# Designing a minibinder against FliW

This site on the flagellar assembly factor FliW mixes oily and aromatic side chains with charged and polar ones, many of them on loops. The chemical problem is to cover the oily parts without cutting their polar neighbours off from water and leaving them unpaired.

The target sequence: MEIQTQYFGNISCSENELIHFSDGLFGFTHLKNYVPLAFQDNSDALICLQSVEDFHVSFILMNPFQLYADYAPVLSEEDRKFLNVSQDEDGISYYVICVIHDSMDQSTVNLKCPIAVNVENREARQVILDNPLYQFRHLIKDFVKKGD

The starting design, a 94-residue minibinder: MSNEERKKKIALVRMLPLFLTALIENNEEGVEEVMEIFENGEVEKYIYDDYPEYPEYPEYPEYYPLYNGEYLDRISYEEVKEQVLEYGRRFLGR

In silico complex, binder last:
Amino acid sequence: MEIQTQYFGNISCSENELIHFSDGLFGFTHLKNYVPLAFQDNSDALICLQSVEDFHVSFILMNPFQLYADYAPVLSEEDRKFLNVSQDEDGISYYVICVIHDSMDQSTVNLKCPIAVNVENREARQVILDNPLYQFRHLIKDFVKKGD
Amino acid sequence: MSNEERKKKIALVRMLPLFLTALIENNEEGVEEVMEIFENGEVEKYIYDDYPEYPEYPEYPEYYPLYNGEYLDRISYEEVKEQVLEYGRRFLGR
């Protein structure tokens, strides 16, 4: 299929490249199918999650472990059943939505509500973690190495 | 604002994910490459001919596109460019 994207122009993608959200994302529950697109060929630190149903809608996702190595998401039993994964959560990839500002000092990441993807069947769910250390808005600059 | 000015602002803002990627990866060479694109005015290579119209979306933090119509009207091309260049210089210790 051919789709329009916000960052990559018109692209061709196949159905096996899609990630499916049967409940959609928070605030966009009617949009179920997204294509993940890397901004750089050799990096998945940031990816564009582009809706194939509404080209005006995309999300910037971050690999949370690359930003914060001690990130420790734990899925609830309900979320594990929804994603059809075992108790050890083997086969889950995590991504977090980030908000990029024109002032990099203000860019944030949502560590509280990661996107969990079953890598075998590409079914995904945005979940809410119970860990009180994780917030909806963490400043990205607090994790990035500073130069002097 | 002219259509040409809007396209330049869109291209500038679309470079922000590339810049942030380089920062996250602690990739000094990548930071320099993005800064060079801004300094040389090469941001136009990230402009596509068919830009979408932006519908009204909720202003919830997990909700994006980055550059809805109100955002583009509010920002200055030169100010965004200068903020990226200044952040890059500080990151590189310059």
């Amino acid at each position: 299929m051919e789709i329009q994207t916000q960052y990559f122009g018109n692209i061709s993608c196949s159905e096996n490249e899609l990630i499916h959200f049967s409940d959609g994302l928070f605030g966009f529950t009617h949009l179920k199918n997204y294509v993940p697109l890397a901004f750089q060929d050799n990096s998945d630190a940031l990816i564009c999650l582009q809706s194939v149903e509404d080209f005006h809608v995309s999300f910037i996702l971050m690999n949370p472990f690359q930003l914060y190595a001690d990130y420790a998401p734990v899925l609830s039993e309900e979320d594990r059943k929804f994603l059809n994964v075992s108790q050890d959560e083997d086969g889950i990839s995590y991504y977090v939505i980030c908000v990029i500002h024109d002032s990099m000092d203000q860019s944030t990441v949502n560590l509280k509500c990661p996107i969990a993807v079953n890598v075998e069947n590409r079914e995904a769910r945005q979940v809410i973690l119970d860990n009180p250390l994780y917030q909806f808005r963490h400043l990205i600059k607090d994790f990035v190495k500073k130069g002097d | 604002m002219s259509n040409e000015e809007r396209k330049k602002k869109i291209a500038l803002v679309r470079m922000l994910p590339l810049f942030l990627t380089a920062l996250i990866e602690n990739n000094e060479e990548g930071v320099e490459e993005v800064m060079e694109i801004f300094e040389n005015g090469e941001v136009e290579k990230y402009i596509y001919d068919d830009y979408p119209e932006y519908p009204e979306y909720p202003e919830y933090p997990e909700y994006y596109p980055l550059y809805n119509g109100e955002y583009l009207d509010r920002i200055s091309y030169e100010e965004v460019k200068e903020q990226v260049l200044e952040y890059g210089r500080r990151f590189l210790g310059r």

Every structure and binding effect here is computed, not measured.

The binder meets FliW with its first helix, a long loop rich in proline and tyrosine, and parts of helices 4 and 5. Each round makes one or two swaps in the best design so far, called the parent. Residues belong to the binder unless marked as FliW's or the target's.

Round 1. P52E with Y54A gives a looser predicted hold than the parent's. In the long loop, P52 rests against FliW's F55, while Y54 grazes the target's H56. The variant cannot be placed reliably, so its contacts are unknown. Losing either proline's stiffness or tyrosine's ring could be responsible.

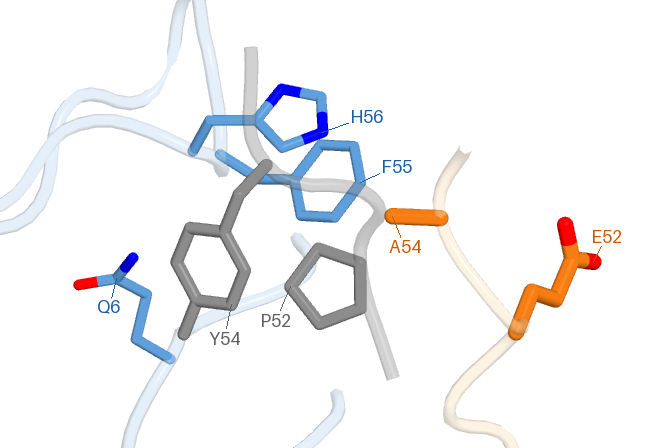
P52E and Y54A overlaid on the parent's pose, with old side chains in gray, new ones in orange and FliW's Q6, F55 and H56 in blue. The close-ups each come from a single predicted structure, whose polar contacts are dashed; the description keeps to bonds found in a majority of the models.

Round 2. The D50Y and Y64L variant is predicted to be a worse binder than the parent. Both positions are in the long loop, where D50 has no lasting target contact and Y64 leans on FliW's V99. Leucine may fall short of that valine, but the new pose is uncertain and either swap could be at fault.

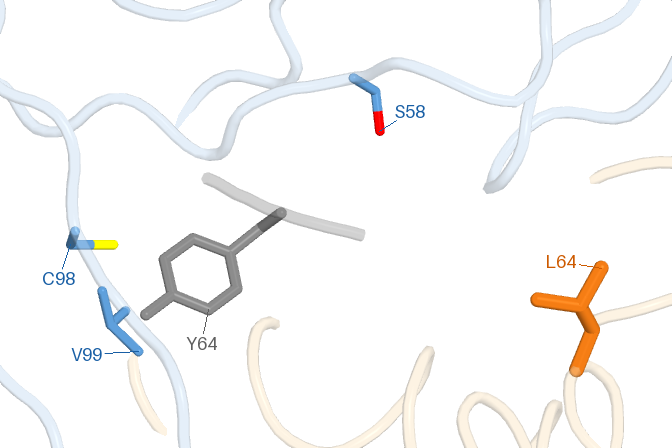
Y64L overlaid on the parent's pose, beside FliW's S58, C98 and V99.

Round 3. Set against the parent, L66E with Y87E shows inferior modelled binding. Loop residue L66 brushes FliW's Y7 and I100, and Y87 on helix 5 covers the target's M104. No dependable pose emerges, though putting charges beside these largely nonpolar groups is a plausible cost.

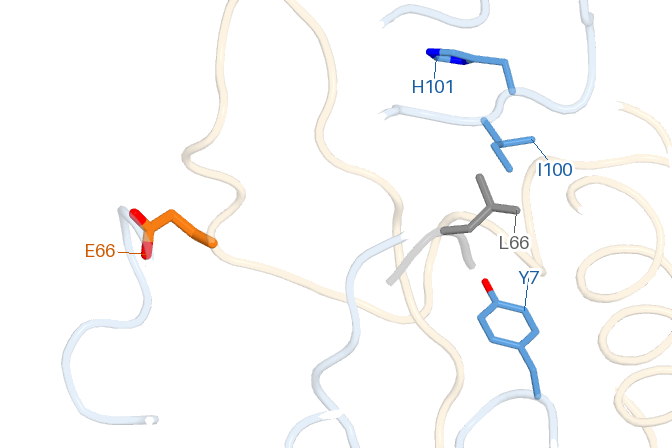
L66E overlaid on the parent's pose, near FliW's Y7, I100 and H101.

Round 4. I75H brings a loss in predicted binding. This loop isoleucine only skims FliW's D102, and the histidine's placement is unresolved. So slight a contact does not explain the result.

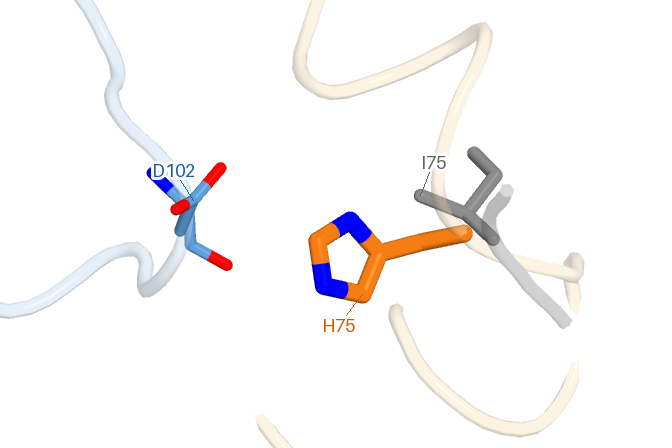
I75H beside FliW's D102.

Round 5. I24Y makes the predicted hold far looser. On helix 1, I24 nestles against FliW's L46, M62 and Q66. The variant has no trustworthy pose, but a long, rigid ring with a polar tip probably fits badly where a compact hydrocarbon sat.

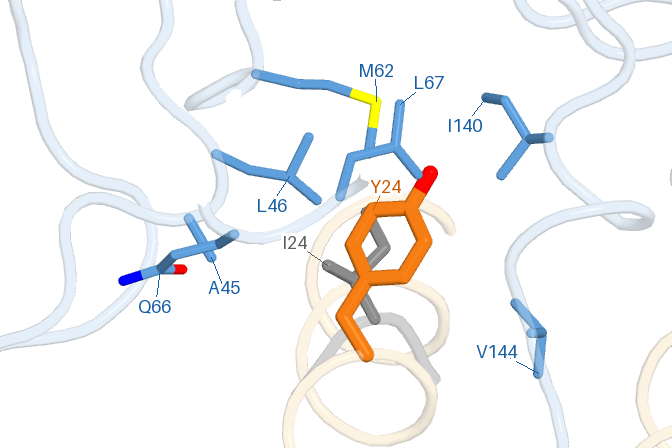
I24Y among target residues including L46, M62, Q66 and L67.

Round 6. E62M looks neither better nor worse than the parent in predicted binding. The loop glutamate's hydrogen bond to FliW's N110 disappears, and methionine just reaches the target's R137. Elsewhere, Y63 leaves FliW's F28, while R90 gains a salt bridge to the target's D105. These changes may cancel, or each may matter little. The swap is not kept.

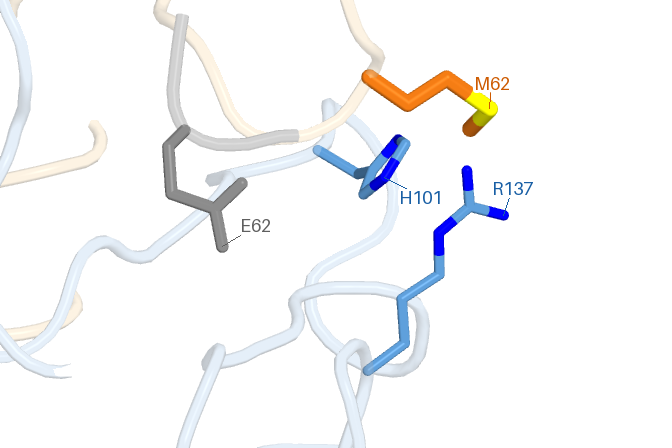
E62M near FliW's H101 and R137, with the parent overlaid on the new pose.

Round 7. With D50S and Q83Y, computed binding is inferior to the parent's. D50 has no regular partner on the target, and Q83 on helix 5 lightly touches FliW's D102 and S103. Tyrosine might crowd that target loop, but the pose is unclear and the two effects cannot be separated.

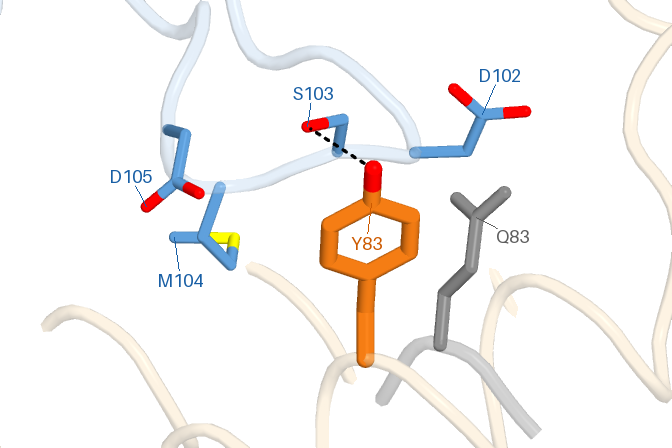
Q83Y beside FliW's D102, S103, M104 and D105.

Round 8. V80R produces a large loss in predicted binding. V80, on helix 5, sits against FliW's D102. Although arginine can pair with aspartate, no convincing pose results. The likely lesson is that a nearby opposite charge cannot make up for putting a long side chain in a valine's space.

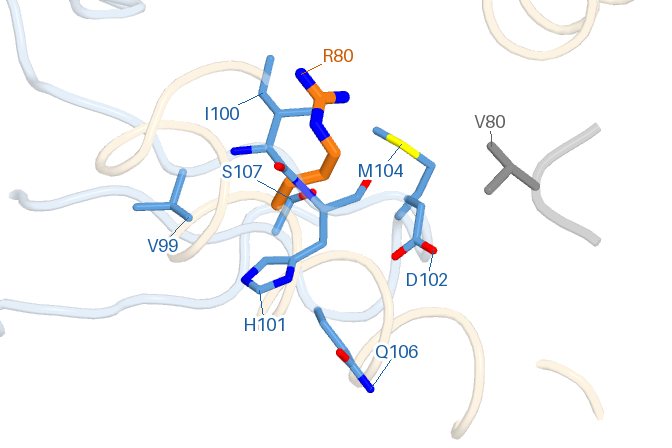
V80R overlaid on the parent's pose, with target residues including I100, D102 and M104.

Round 9. Y48L with E62V leaves the predicted hold neither firmer nor looser. In the long loop, the smaller L48 keeps FliW's F8 but loses its Y7, and V62 gives up the bond to the target's N110. Y64 picks up FliW's F28 and F59 as Y63 lets go of the former, and Y71 loses its hydrogen bond to the target's D102 backbone. The loop seems able to trade contacts at little net cost. The parent stays.

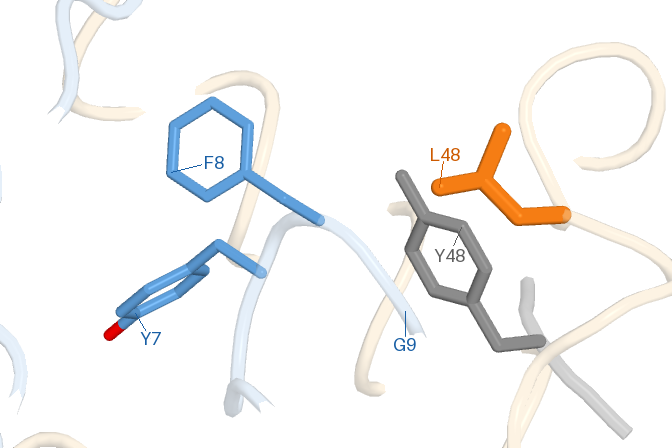
Y48L beside FliW's Y7, F8 and G9.

Round 10. The P52R and Y87F variant models as a worse binder than the parent. One swap replaces the proline against FliW's F55 with a flexible, charged chain, and the other strips the hydroxyl from the ring on the target's M104. With no reliable pose, the blame cannot be assigned.

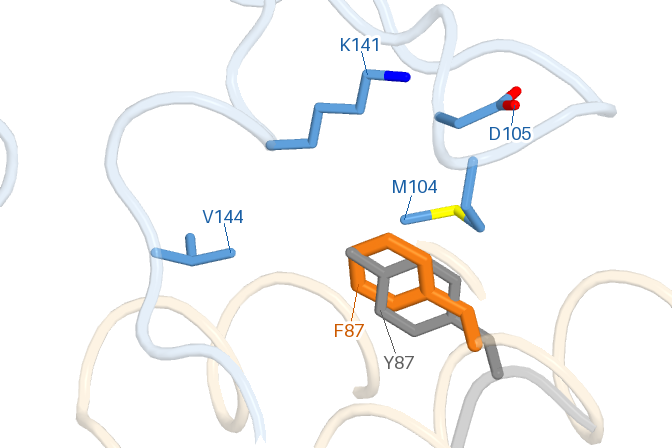
Y87F with FliW's M104, D105, K141 and V144.

Round 11. Compared with the parent, Y71Q has inferior predicted binding. Y71, on helix 4, hydrogen-bonds to the backbone of FliW's D102, and the glutamine's contacts are unknown. That bond vanishes in round 9 with no net penalty, so the ring's bulk may matter more than the bond.

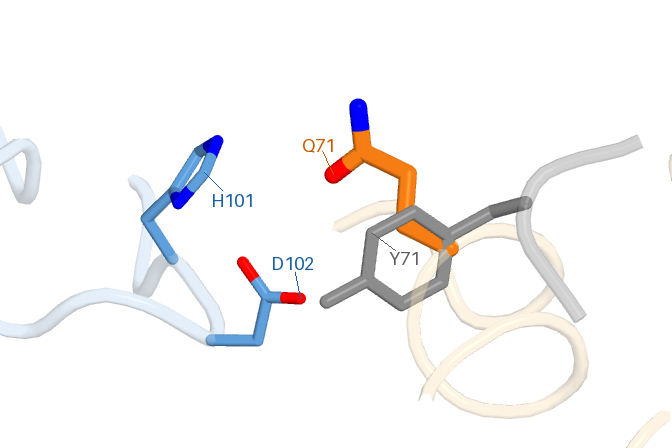
Y71Q beside FliW's H101 and D102.

Round 12. For L20A with E62M, the computed result is a loss of binding. L20 reaches from helix 1 to FliW's L46, I100, M104 and I140. Because E62M alone is neutral, L20A is the likely cause. The pose is unresolved, but alanine would be expected to leave this oily hollow underfilled.

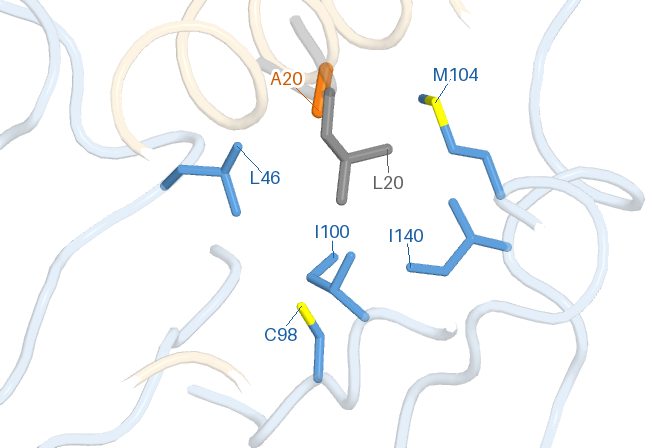
L20A among FliW's L46, C98, I100, M104 and I140.

Round 13. L16I with P52L loosens the modelled hold. L16 on helix 1 lies against FliW's I100, and P52 against the target's F55, while neither replacement can be located with confidence. Isoleucine branches nearer the backbone and may suit the helix less well. Every variant lacking P52 has fared worse, though always with a second swap.

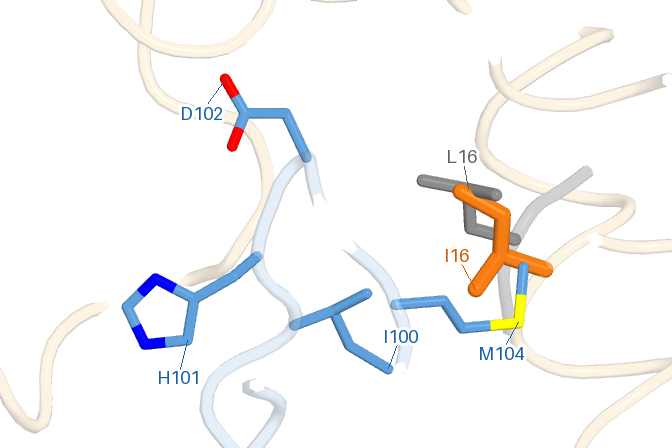
L16I near FliW's I100, H101, D102 and M104.

Round 14. P61Q is predicted to bind about as well as the parent. The loop proline touches FliW's R137, whereas glutamine finds no steady partner, suggesting that this contact is dispensable. The swap is dropped.

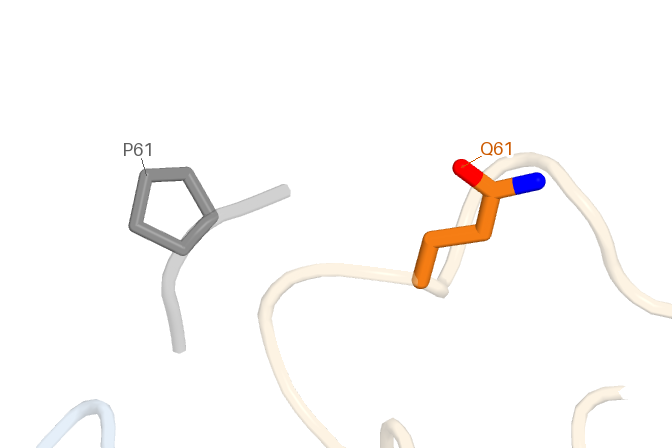
P61Q with the parent overlaid on the new pose and no target residue near enough to draw.

Round 15. L18W with I75T proves inferior to the parent in computed binding. L18 on helix 1 meets FliW's F39, and I75 grazes the target's D102. Tryptophan may be too bulky, or position 75 may dislike polar side chains, as round 4 also hints. The pose is too uncertain to decide.

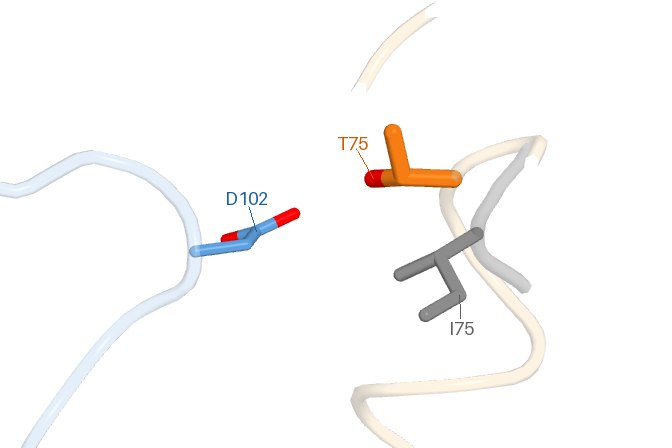
I75T overlaid on the parent's pose, beside FliW's D102.

Round 16. T21I with Y87W gives a firmer predicted hold. On helix 1, T21 only skims the target, but I21 presses against FliW's Q40, A45 and L46. W87 keeps the target's M104, adds its I140 and K141, and hydrogen-bonds to its D105. Both swaps add nonpolar surface, and tryptophan also offers a ring NH, so either or both could explain the gain. Elsewhere, L16 and L23 gain FliW's M104 and V144 respectively, and Q83 bonds to the target's M104 backbone. P17 loses FliW's I100, L20 loses its I140, and Y71's hydrogen bond goes. This variant becomes the parent.

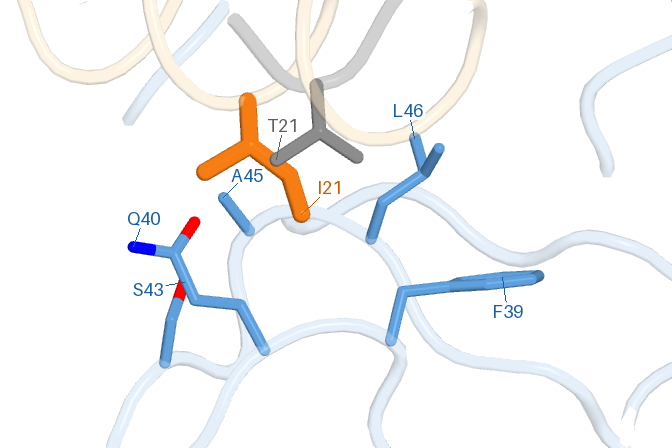
T21I with FliW's F39, Q40, S43, A45 and L46.

Round 17. The P17F variant is predicted to be a better binder than this new parent. Proline on helix 1 rests only on FliW's F39, whereas phenylalanine reaches the target's Y7, F39, L46, I60 and I100. The ring probably fills a hydrophobic pocket, and removing proline may also steady the helix. The pose shifts, bringing R14 onto FliW's F8 and Y57 onto its F55, while P65 leaves the target's Q6. The swap is carried forward.

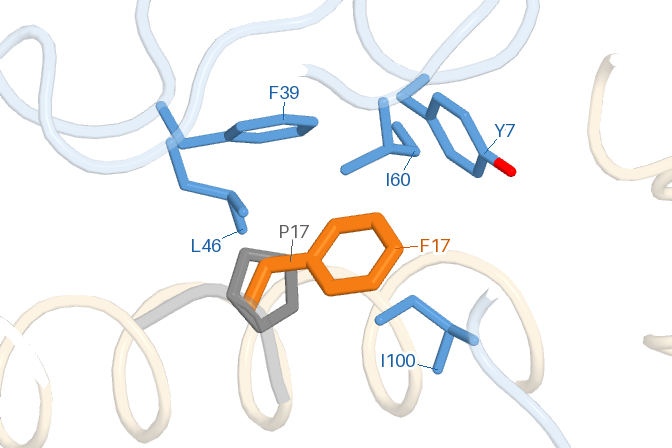
P17F among FliW's Y7, F39, L46, I60 and I100.

Round 18. Y57F is indistinguishable from the parent in modelled binding. The loop's ring stays on FliW's F55 and adds its H56, while L20 loses the target's L46. The hydroxyl appears to contribute little, and the parent is retained.

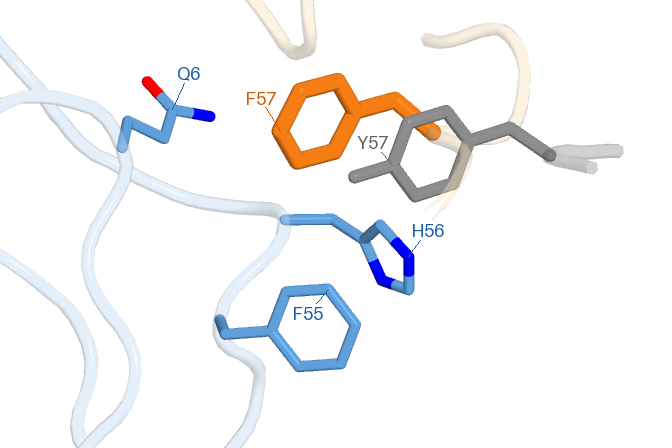
Y57F beside FliW's Q6, F55 and H56.

The best design comes from round 17. It carries P17F, T21I and Y87W, and is predicted to bind far better than the start, with a confidently modelled interface.

Its sequence: MSNEERKKKIALVRMLFLFLIALIENNEEGVEEVMEIFENGEVEKYIYDDYPEYPEYPEYPEYYPLYNGEYLDRISYEEVKEQVLEWGRRFLGR

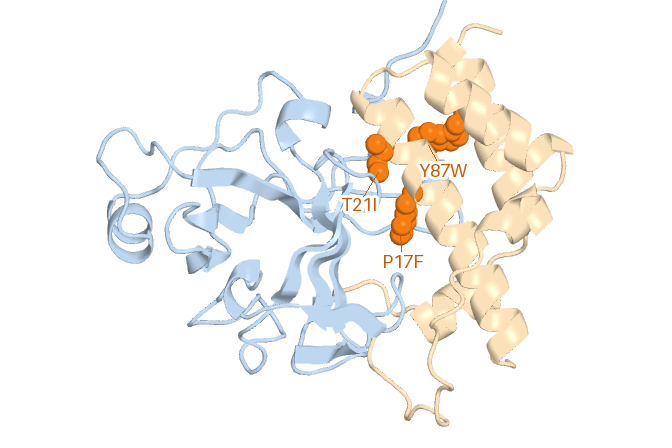
The final complex, with FliW in pale blue, the binder in pale orange and the P17F, T21I and Y87W side chains as orange spheres.

So what does FliW want? The predictions favor a well-fitted hydrophobic face on helix 1. That means an aromatic ring at 17 for the pocket around FliW's F39 and I60, leucine at 20 against its L46 and M104, and compact isoleucine at 24 by its M62 and L67. Isoleucine at 21 and tryptophan at 87 are favored as a pair, with the tryptophan covering the target's M104 and bonding to its D105. Polar contacts surround this core in the final model, including E25 to FliW's S43, Q83 to its backbone and R90 to its D105, though their individual worth is untested.

The predictions argue against a bulky ring at 24, arginine in place of the small valine at 80, and shrinking L20. They also favor keeping Y71, I75 and, less certainly, P52. Loop positions 48, 57, 61 and 62 tolerate the swaps tried but gain nothing from them.